Researcher: A phenylalanine in a loop of the target, a regulatory protein from Streptococcus suis, is surrounded by side chains from our nanobody. Both chains are numbered sequentially, without an antibody numbering scheme.

The target is: MNHLIVREHNSLFKIMFQDIFYISTDQENPRILNIITSDHVYRKYGSLKDIEIEAFLTFTRCHRKFLVNLEKVLSIDKQNRKLIFKNKNIRSIECSRRNFKKVEQIWDSI

The starting nanobody is: QVQLVESGGGLVQAGGSLTLSCVASGRTSSITRMGWFRQAPGKEREFVAAIILVIGITNYADSVKGRFTISRDDAKNTVYLQMNSLKPEETAVYYCAARASIYVGGPRVAVIYWGQGTQVTVSS

Predicted complex (target, then binder):
């Protein structure tokens, strides 16, 4: 599997993993995932754990609420443990303390 | 580019074991993760196991955890899948995949390369 299928209104969208910056749990509904791309935020029911397993070639868990595509990260703010994306319109996300070393090691190897 | 060649598939009885191999060639230094997927007839391709090469972290589909083991031999550019206690429902074509980070005349991009697959048949 190299994509997610998302239904919005009466349309199905095939969203390639390589086009996703990060995936987050929704603050209001924890059963909903927000899928952040360069031009749209898609929403689908799902679990970060399931995507983390199924898309392990693409995403890295950086926080209990975030899966990130580290190829999309421009820089890492080490003081605040933030990942800053290559697209300025994509909001930076925080890494948890327990995940930060792993994230840095993977990102540095890219 | 990167080429992936799987081997080790075949016919095995339920409860048996097989080891799959995947040899990578070409621009192998660009590969950051490797893994195994499988596709049964009439089903979508599904994740089995993968490894992040720089740090050796592995992950497995829940259905194979404890029975399958992914490992690597960096000197041979080879990744293995040891499959134990095989079940008939694990009959599928098994594909090797590699994620590489490459330049294509601009920003770096990630590309996933696929092997041609190897058939695993588990008889009851």
């Amino acid at each position: 599997m190299n994509h997610l299928i998302v239904r919005e209104h009466n349309s199905l969208f095939k969203i390639m993993f390589q086009d996703i910056f990060y995936i987050s749990t929704d603050q209001e509904n924890p059963r909903i995932l927000n899928i952040i791309t360069s031009d749209h935020v898609y929403r689908k029911y799902g679990s970060l754990k399931d995507i983390e397993i199924e898309a392990f070639l693409t995403f890295t868990r950086c926080h209990r609420k975030f899966l990130v595509n580290l190829e999309k990260v421009l820089s890492i703010d080490k003081q605040n443990r933030k990942l800053i994306f290559k697209n300025k319109n994509i909001r930076s996300i925080e890494c948890s303390r327990r995940n930060f070393k792993k994230v840095e090691q993977i990102w540095d190897s890219i | 580019q990167v080429q992936l060649v799987e081997s080790g598939g075949g016919l095995v009885q339920a409860g048996g074991s097989l080891t799959l191999s995947c040899v990578a060639s070409g621009r192998t230094s660009s590969i950051t993760r490797m893994g195994w997927f499988r596709q049964a007839p009439g089903k979508e391709r599904e994740f089995v196991a993968a490894i992040i090469l720089v740090i050796g972290i592995t992950n497995y589909a829940d259905s194979v955890k404890g029975r399958f083991t992914i490992s690597r031999d960096d000197a041979k550019n080879t990744v293995y899948l040891q499959m134990n206690s095989l079940k008939p429902e694990e009959t599928a074509v098994y594909y090797c995949a590699a994620r590489a980070s490459i330049y294509v005349g601009g920003p770096r991009v990630a590309v996933i390369y696929w092997g041609q697959g190897t058939q695993v048949t588990v008889s009851s």

Modeller: That is target F56, contacted by binder F47, A50, I52 and N59. The binder's CDR2 also reaches the target helix bearing K102 and I106, while CDR3 meets target E71 and I110. All structures and binding changes here are computational predictions, not observations. Each mutant is made from, and compared with, the incumbent, the best design so far.

Researcher: Is I52W+N59F predicted to bind better or worse than the starting design?

Modeller: Far worse. Both positions are in CDR2, where I52 rests against target F56 and I106, and N59 against F56. The mutant has no reliable placement on the target. Two added aromatic side chains may crowd F56, but this pair cannot separate their effects.

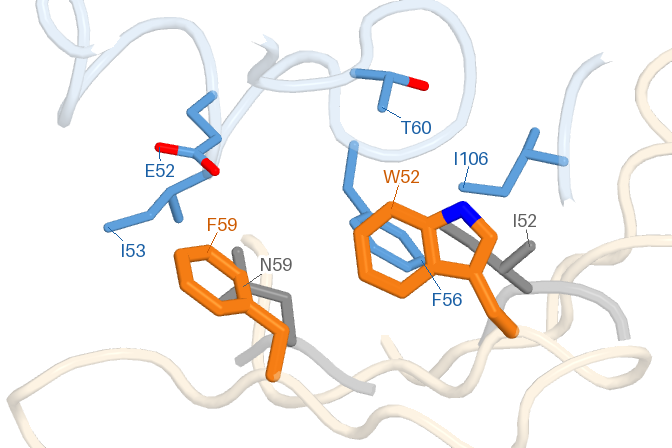
I52W+N59F near target E52, I53, F56, T60 and I106, with old side chains in gray, new ones in orange and target residues in blue. Here and below, any dashes link polar atoms that lie close in one sampled model; the description keeps to bonds found in a majority of the models.

Researcher: Would I57E be a predicted gain or loss?

Modeller: A large gain. In CDR2, I57 only lies against target K102. Glutamate forms a salt bridge with that lysine and also contacts target F56. Its carboxylate probably supplies the charge partner that isoleucine cannot, while its carbon stem can still pack. This becomes the incumbent.

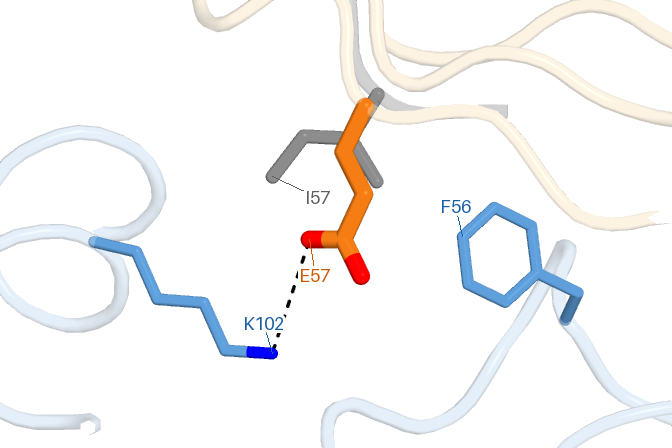
I57E with target F56 and K102.

Researcher: Is I52S expected to be a stronger binder?

Modeller: No, far weaker, and its position on the target becomes uncertain. Serine is small and polar, so it plausibly leaves a gap where isoleucine meets the hydrophobic target residues F56 and I106.

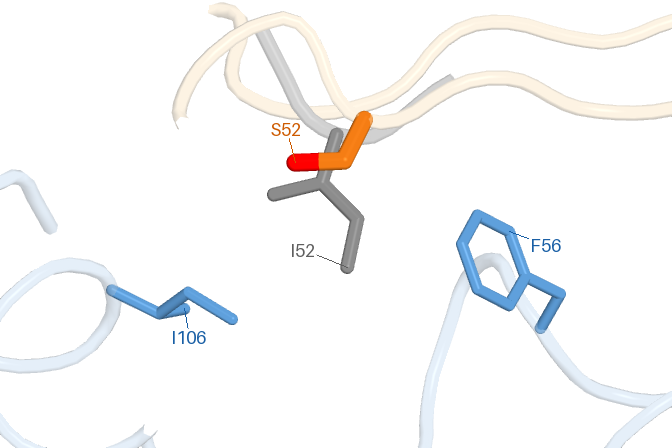
I52S with target F56 and I106.

Researcher: Is I52L a predicted improvement over the incumbent?

Modeller: No, a big step backward, with no dependable bound arrangement. Leucine matches isoleucine in size and hydrophobicity but branches one carbon farther out. I infer that the space beside target F56 and I106 selects for shape as well as greasiness.

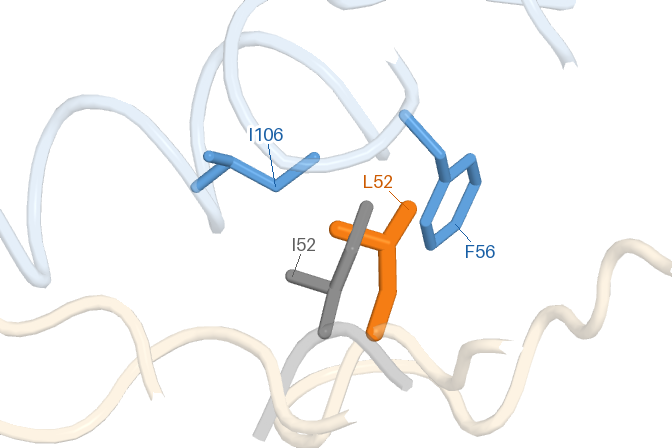
I52L with target F56 and I106.

Researcher: Should R33T+I52V bind better or worse?

Modeller: Far worse in the prediction, which settles on no clear complex. R33, in CDR1, hydrogen bonds to target T60 and the backbone of target F56 and F59, and lies along target L57. Threonine probably cannot span that network, and valine shortens the side chain facing F56 and I106. Either could be responsible.

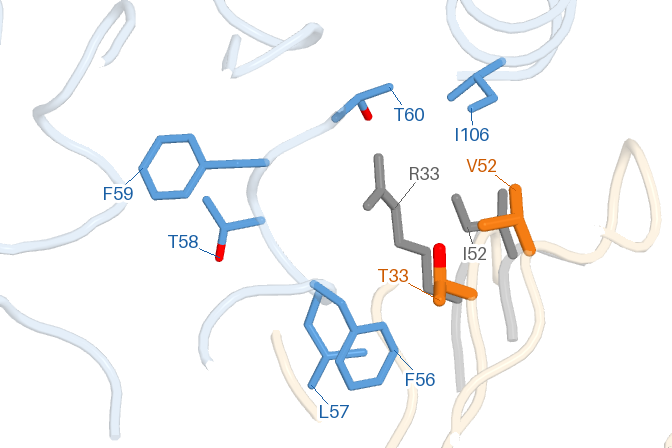
R33T+I52V with target F56, L57, T58, F59, T60 and I106.

Researcher: Does V54T+I55E come out as a gain or a loss?

Modeller: A large predicted loss. These CDR2 residues cover the target helix, V54 at I106 and S109, and I55 at K102, Q105 and I106. The mutant cannot be placed with confidence. Polar groups may be poor cover for I106, even with a lysine nearby, though neither mutation is isolated.

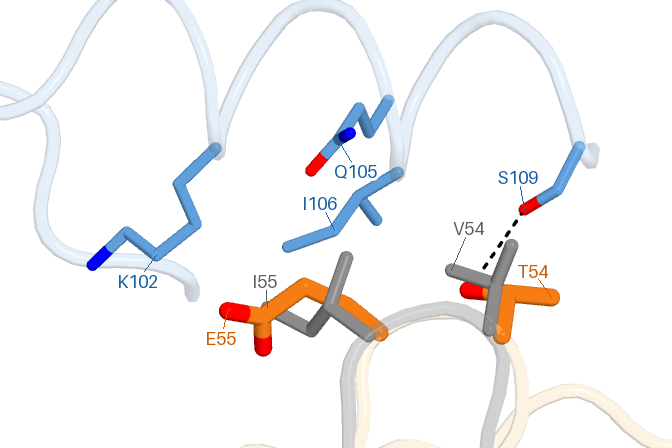
V54T+I55E with target K102, Q105, I106 and S109.

Researcher: Is N59F+A110Q modelled as a stronger binder?

Modeller: No, much weaker. In the incumbent, N59 touches target I53 and F56, and A110 in CDR3 touches target E71. Both replacements are larger and might crowd those neighbours, but there is no trustworthy structure to show it. N59F again has a companion, so its own effect stays unknown.

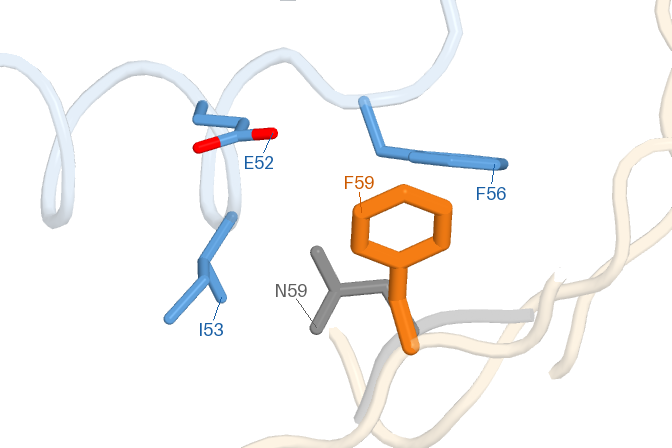
N59F with target E52, I53 and F56.

Researcher: Is I52W alone expected to improve on the incumbent?

Modeller: No, it falls far behind and has no well-defined binding mode. Tryptophan probably overfills the space by target F56 and I106. With serine and leucine also faring badly, the position appears to need a close fit.

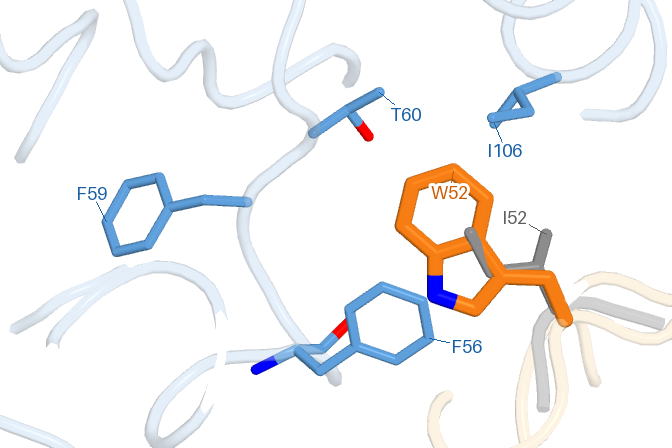
I52W laid onto the earlier design's pose, with target F56, F59, T60 and I106.

Researcher: Would I55Y bind better or worse, by prediction?

Modeller: Worse. Tyrosine keeps isoleucine's contacts with target K102 and Q105 but loses the one with I106. The flat ring seems less able to reach that hydrophobic part of the helix than a compact, branched side chain.

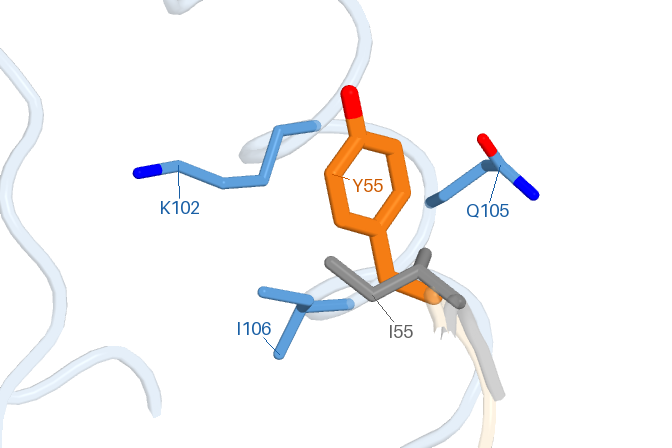
I55Y with target K102, Q105 and I106.

Researcher: Is N59P a computed gain or loss?

Modeller: A large loss. Proline still touches target F56 but leaves I53. Elsewhere, binder F47 loses target E54, binder E57 loses F56, and binder R99 loses its hydrogen bond to target N69. Binder D62 gains a salt bridge to target K49 and R99 gains contact with target L57, evidently without compensating. Proline's constrained backbone may distort this end of CDR2.

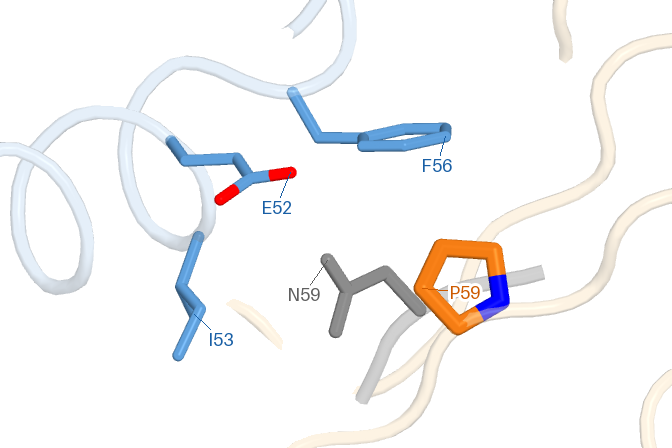
N59P with target E52, I53 and F56.

Researcher: Is N59H+S101I predicted to be stronger?

Modeller: No, far weaker. Histidine keeps target F56 but drops I53. In CDR3, isoleucine trades serine's hydrogen bond to target E71 for packing against E71 and I110. Binder R108 gains a hydrogen bond to the target I110 backbone, but binder E57, R99 and A110 lose target F56, N69 and E71 respectively. The changes around F56 resemble those with proline, which casts suspicion on position 59 without settling it.

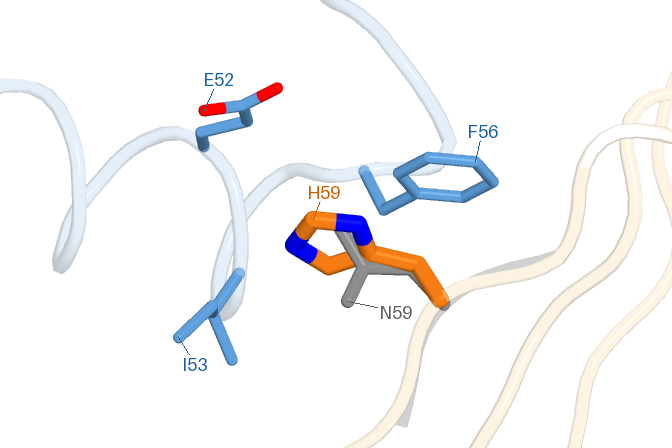
N59H with target E52, I53 and F56.

Researcher: Does S101R+I102V improve on the incumbent in the prediction?

Modeller: Yes, an improvement. Arginine replaces serine's hydrogen bond to target E71 with a salt bridge and lies against E71 and I110, although binder R99 gives up its bond to target N69. Position 102, also in CDR3, has no consistent target contact before or after. Charge pairing is the likelier explanation, but valine could affect the loop's shape. Both mutations join I57E in the new incumbent.

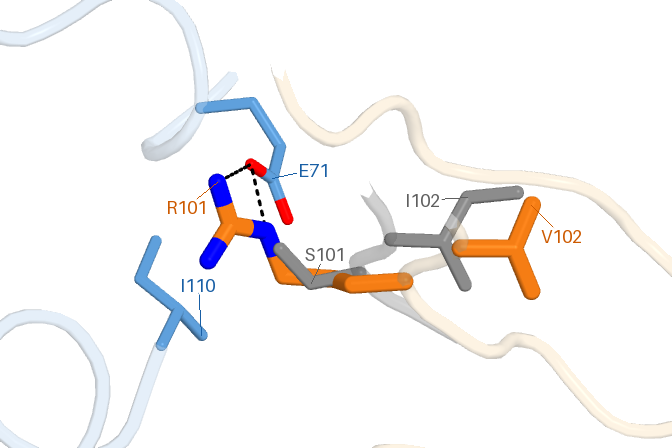
S101R+I102V with target E71 and I110.

Researcher: Is T32S expected to bind better or worse?

Modeller: Better. This CDR1 position only grazes target I110, whether it holds threonine or serine, so the contacts do not explain the gain from dropping a methyl group. The incumbent now carries T32S as well.

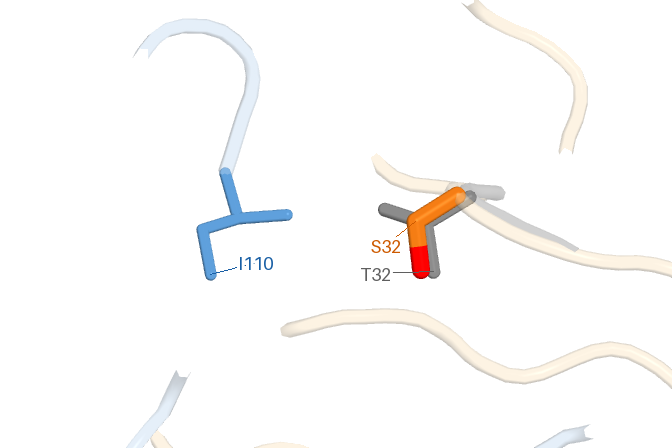
T32S with target I110.

Researcher: Would G35Y be a modelled gain or loss?

Modeller: A heavy loss, leaving no credible docked arrangement. G35, at the end of CDR1, makes only glancing contact with target L57. Glycine has no side chain, and that absence may leave room for L57 or neighbouring binder residues that a tyrosine would take away.

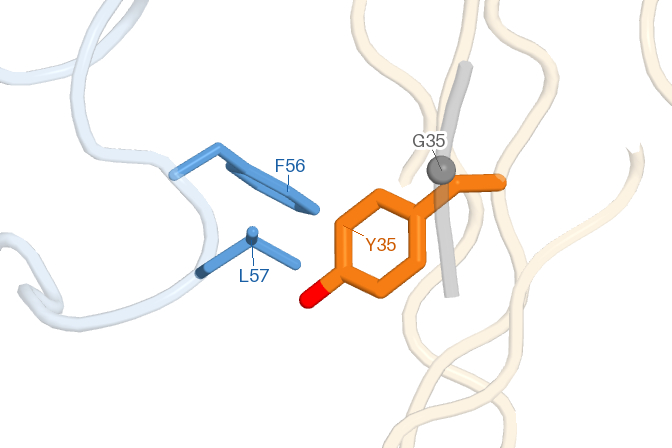
G35Y with target F56 and L57.

Researcher: Is R33N a stronger binder in the prediction?

Modeller: No, far weaker, and the complex becomes uncertain. Asparagine can donate hydrogen bonds, but it is short and uncharged. It presumably cannot reach past target L57 to T60 and the backbone of F56 and F59 as arginine does.

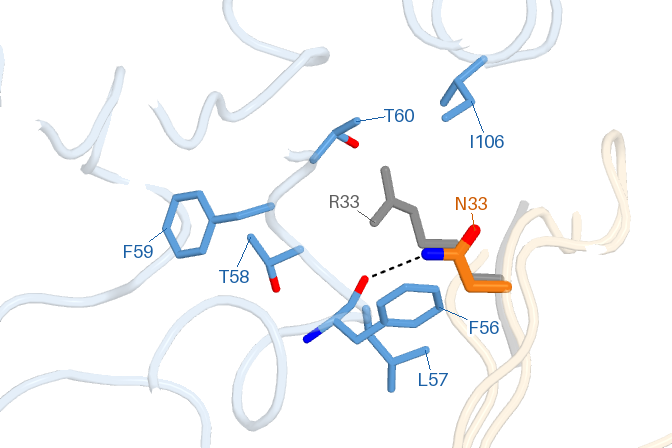
R33N with target F56, L57, T58, F59, T60 and I106.

Researcher: Is M34Y a computed improvement?

Modeller: No, a large step backward. Both side chains only brush target L57. Binder R99 shifts, gaining a hydrogen bond to the L57 backbone and a salt bridge with target E71 while losing its packing against target T58. Those changes hardly explain the drop. This CDR1 position usually points into a nanobody's core, so tyrosine may disturb the loop's support.

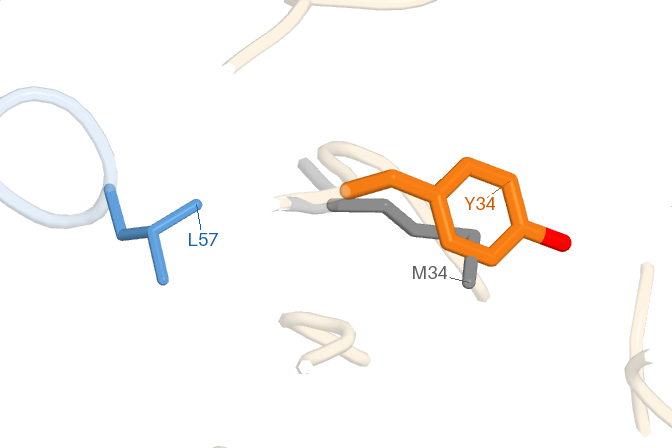
M34Y with target L57.

Researcher: Should R33L bind better or worse than the incumbent?

Modeller: It is predicted to be far worse, with no secure position on the target. Leucine could offer target L57 a hydrophobic surface, but its side chain cannot hydrogen bond to T60 or the loop backbone. Taken with asparagine, that suggests position 33 needs both reach and hydrogen bond donors.

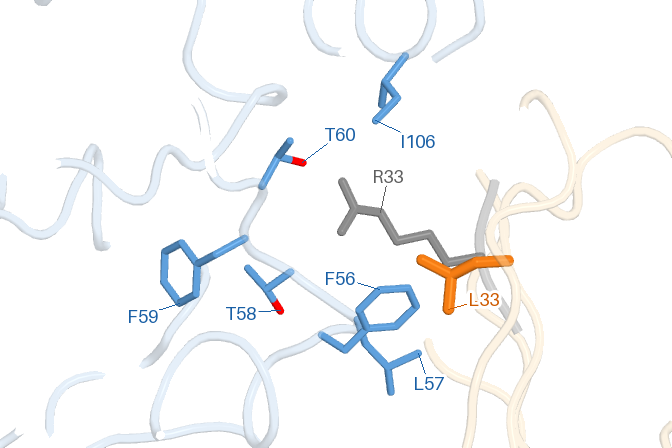
R33L with target F56, L57, T58, F59, T60 and I106.

Researcher: Is A110W a predicted gain or loss?

Modeller: Neither, it is about level. Tryptophan keeps alanine's contact with target E71 and adds target I110, but binder R101 loses its packing against both and its salt bridge. Binder R99 pairs with E71 instead, and binder R108 hydrogen bonds to the I110 backbone. CDR3 appears to swap one set of contacts for a comparable one. The incumbent keeps alanine.

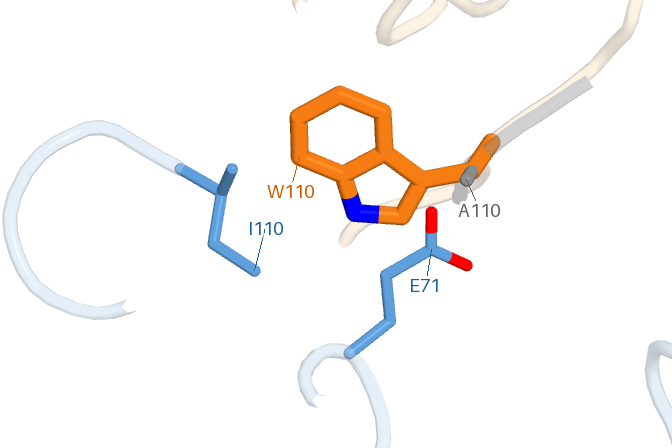
A110W with target E71 and I110.

Researcher: Is I52M+R101M expected to be a stronger binder?

Modeller: No, far weaker, with no convincing complex. Methionine removes the branched shape facing target F56 and I106. At 101 it cannot reproduce arginine's salt bridge to target E71 or hydrogen bond to the I110 backbone, though it removes a positive charge near target K86. The earlier results at 52 make I52M a suspect, but the effects are not separated.

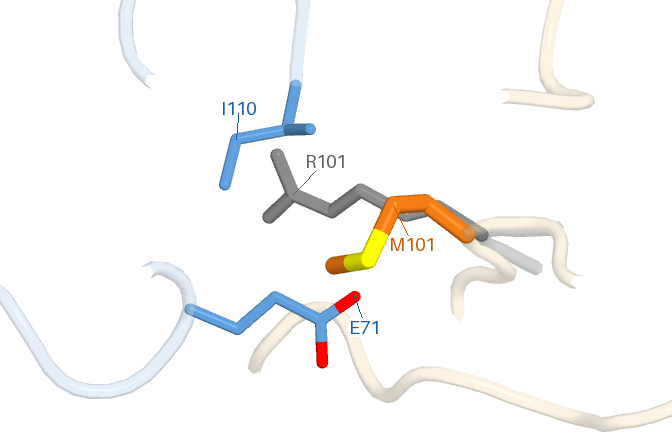
R101M with target E71 and I110.

Researcher: Which design comes out best overall?

Modeller: The one carrying T32S+I57E+S101R+I102V. It has a confidently modelled interface and is predicted to bind far better than the start.

Its sequence is: QVQLVESGGGLVQAGGSLTLSCVASGRTSSISRMGWFRQAPGKEREFVAAIILVIGETNYADSVKGRFTISRDDAKNTVYLQMNSLKPEETAVYYCAARARVYVGGPRVAVIYWGQGTQVTVSS

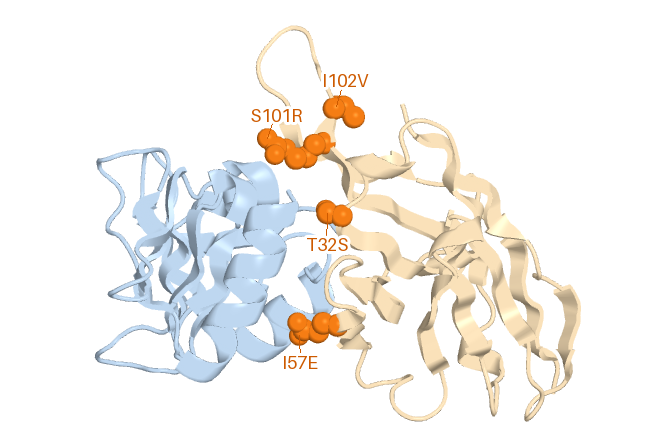
The whole final complex, with the target in pale blue, the binder in pale orange and side chains that differ from the start as orange spheres.

Researcher: What does this target want from a binder?

Modeller: The predictions favor a closely fitted surface around target F56 and L57. Binder R33 supplies long-reaching hydrogen bond donors to the loop backbone and T60, while isoleucine at 52 fits against F56 and I106. Keep N59 beside target I53 and F56, and compact hydrophobic residues at 54 and 55 over the helix. Binder F37, F47, A50 and I112 complete the cover, and R99 holds target T58, though none of these is varied here.

Around that centre, the predictions favor complementary charges: glutamate at binder 57 for target K102 and, less certainly, arginine at 101 for target E71, carried together with V102. Serine is preferred to threonine at 32, for no evident reason. Some like charges remain close, with binder E57, K65 and R101 near target E52, K49 and K86 respectively.

They argue against shortening R33, reshaping I52, putting proline at 59, making 54 and 55 polar together, or placing tyrosine at 34, 35 or 55. Extra bulk is tolerated at binder 110, but brings no predicted benefit.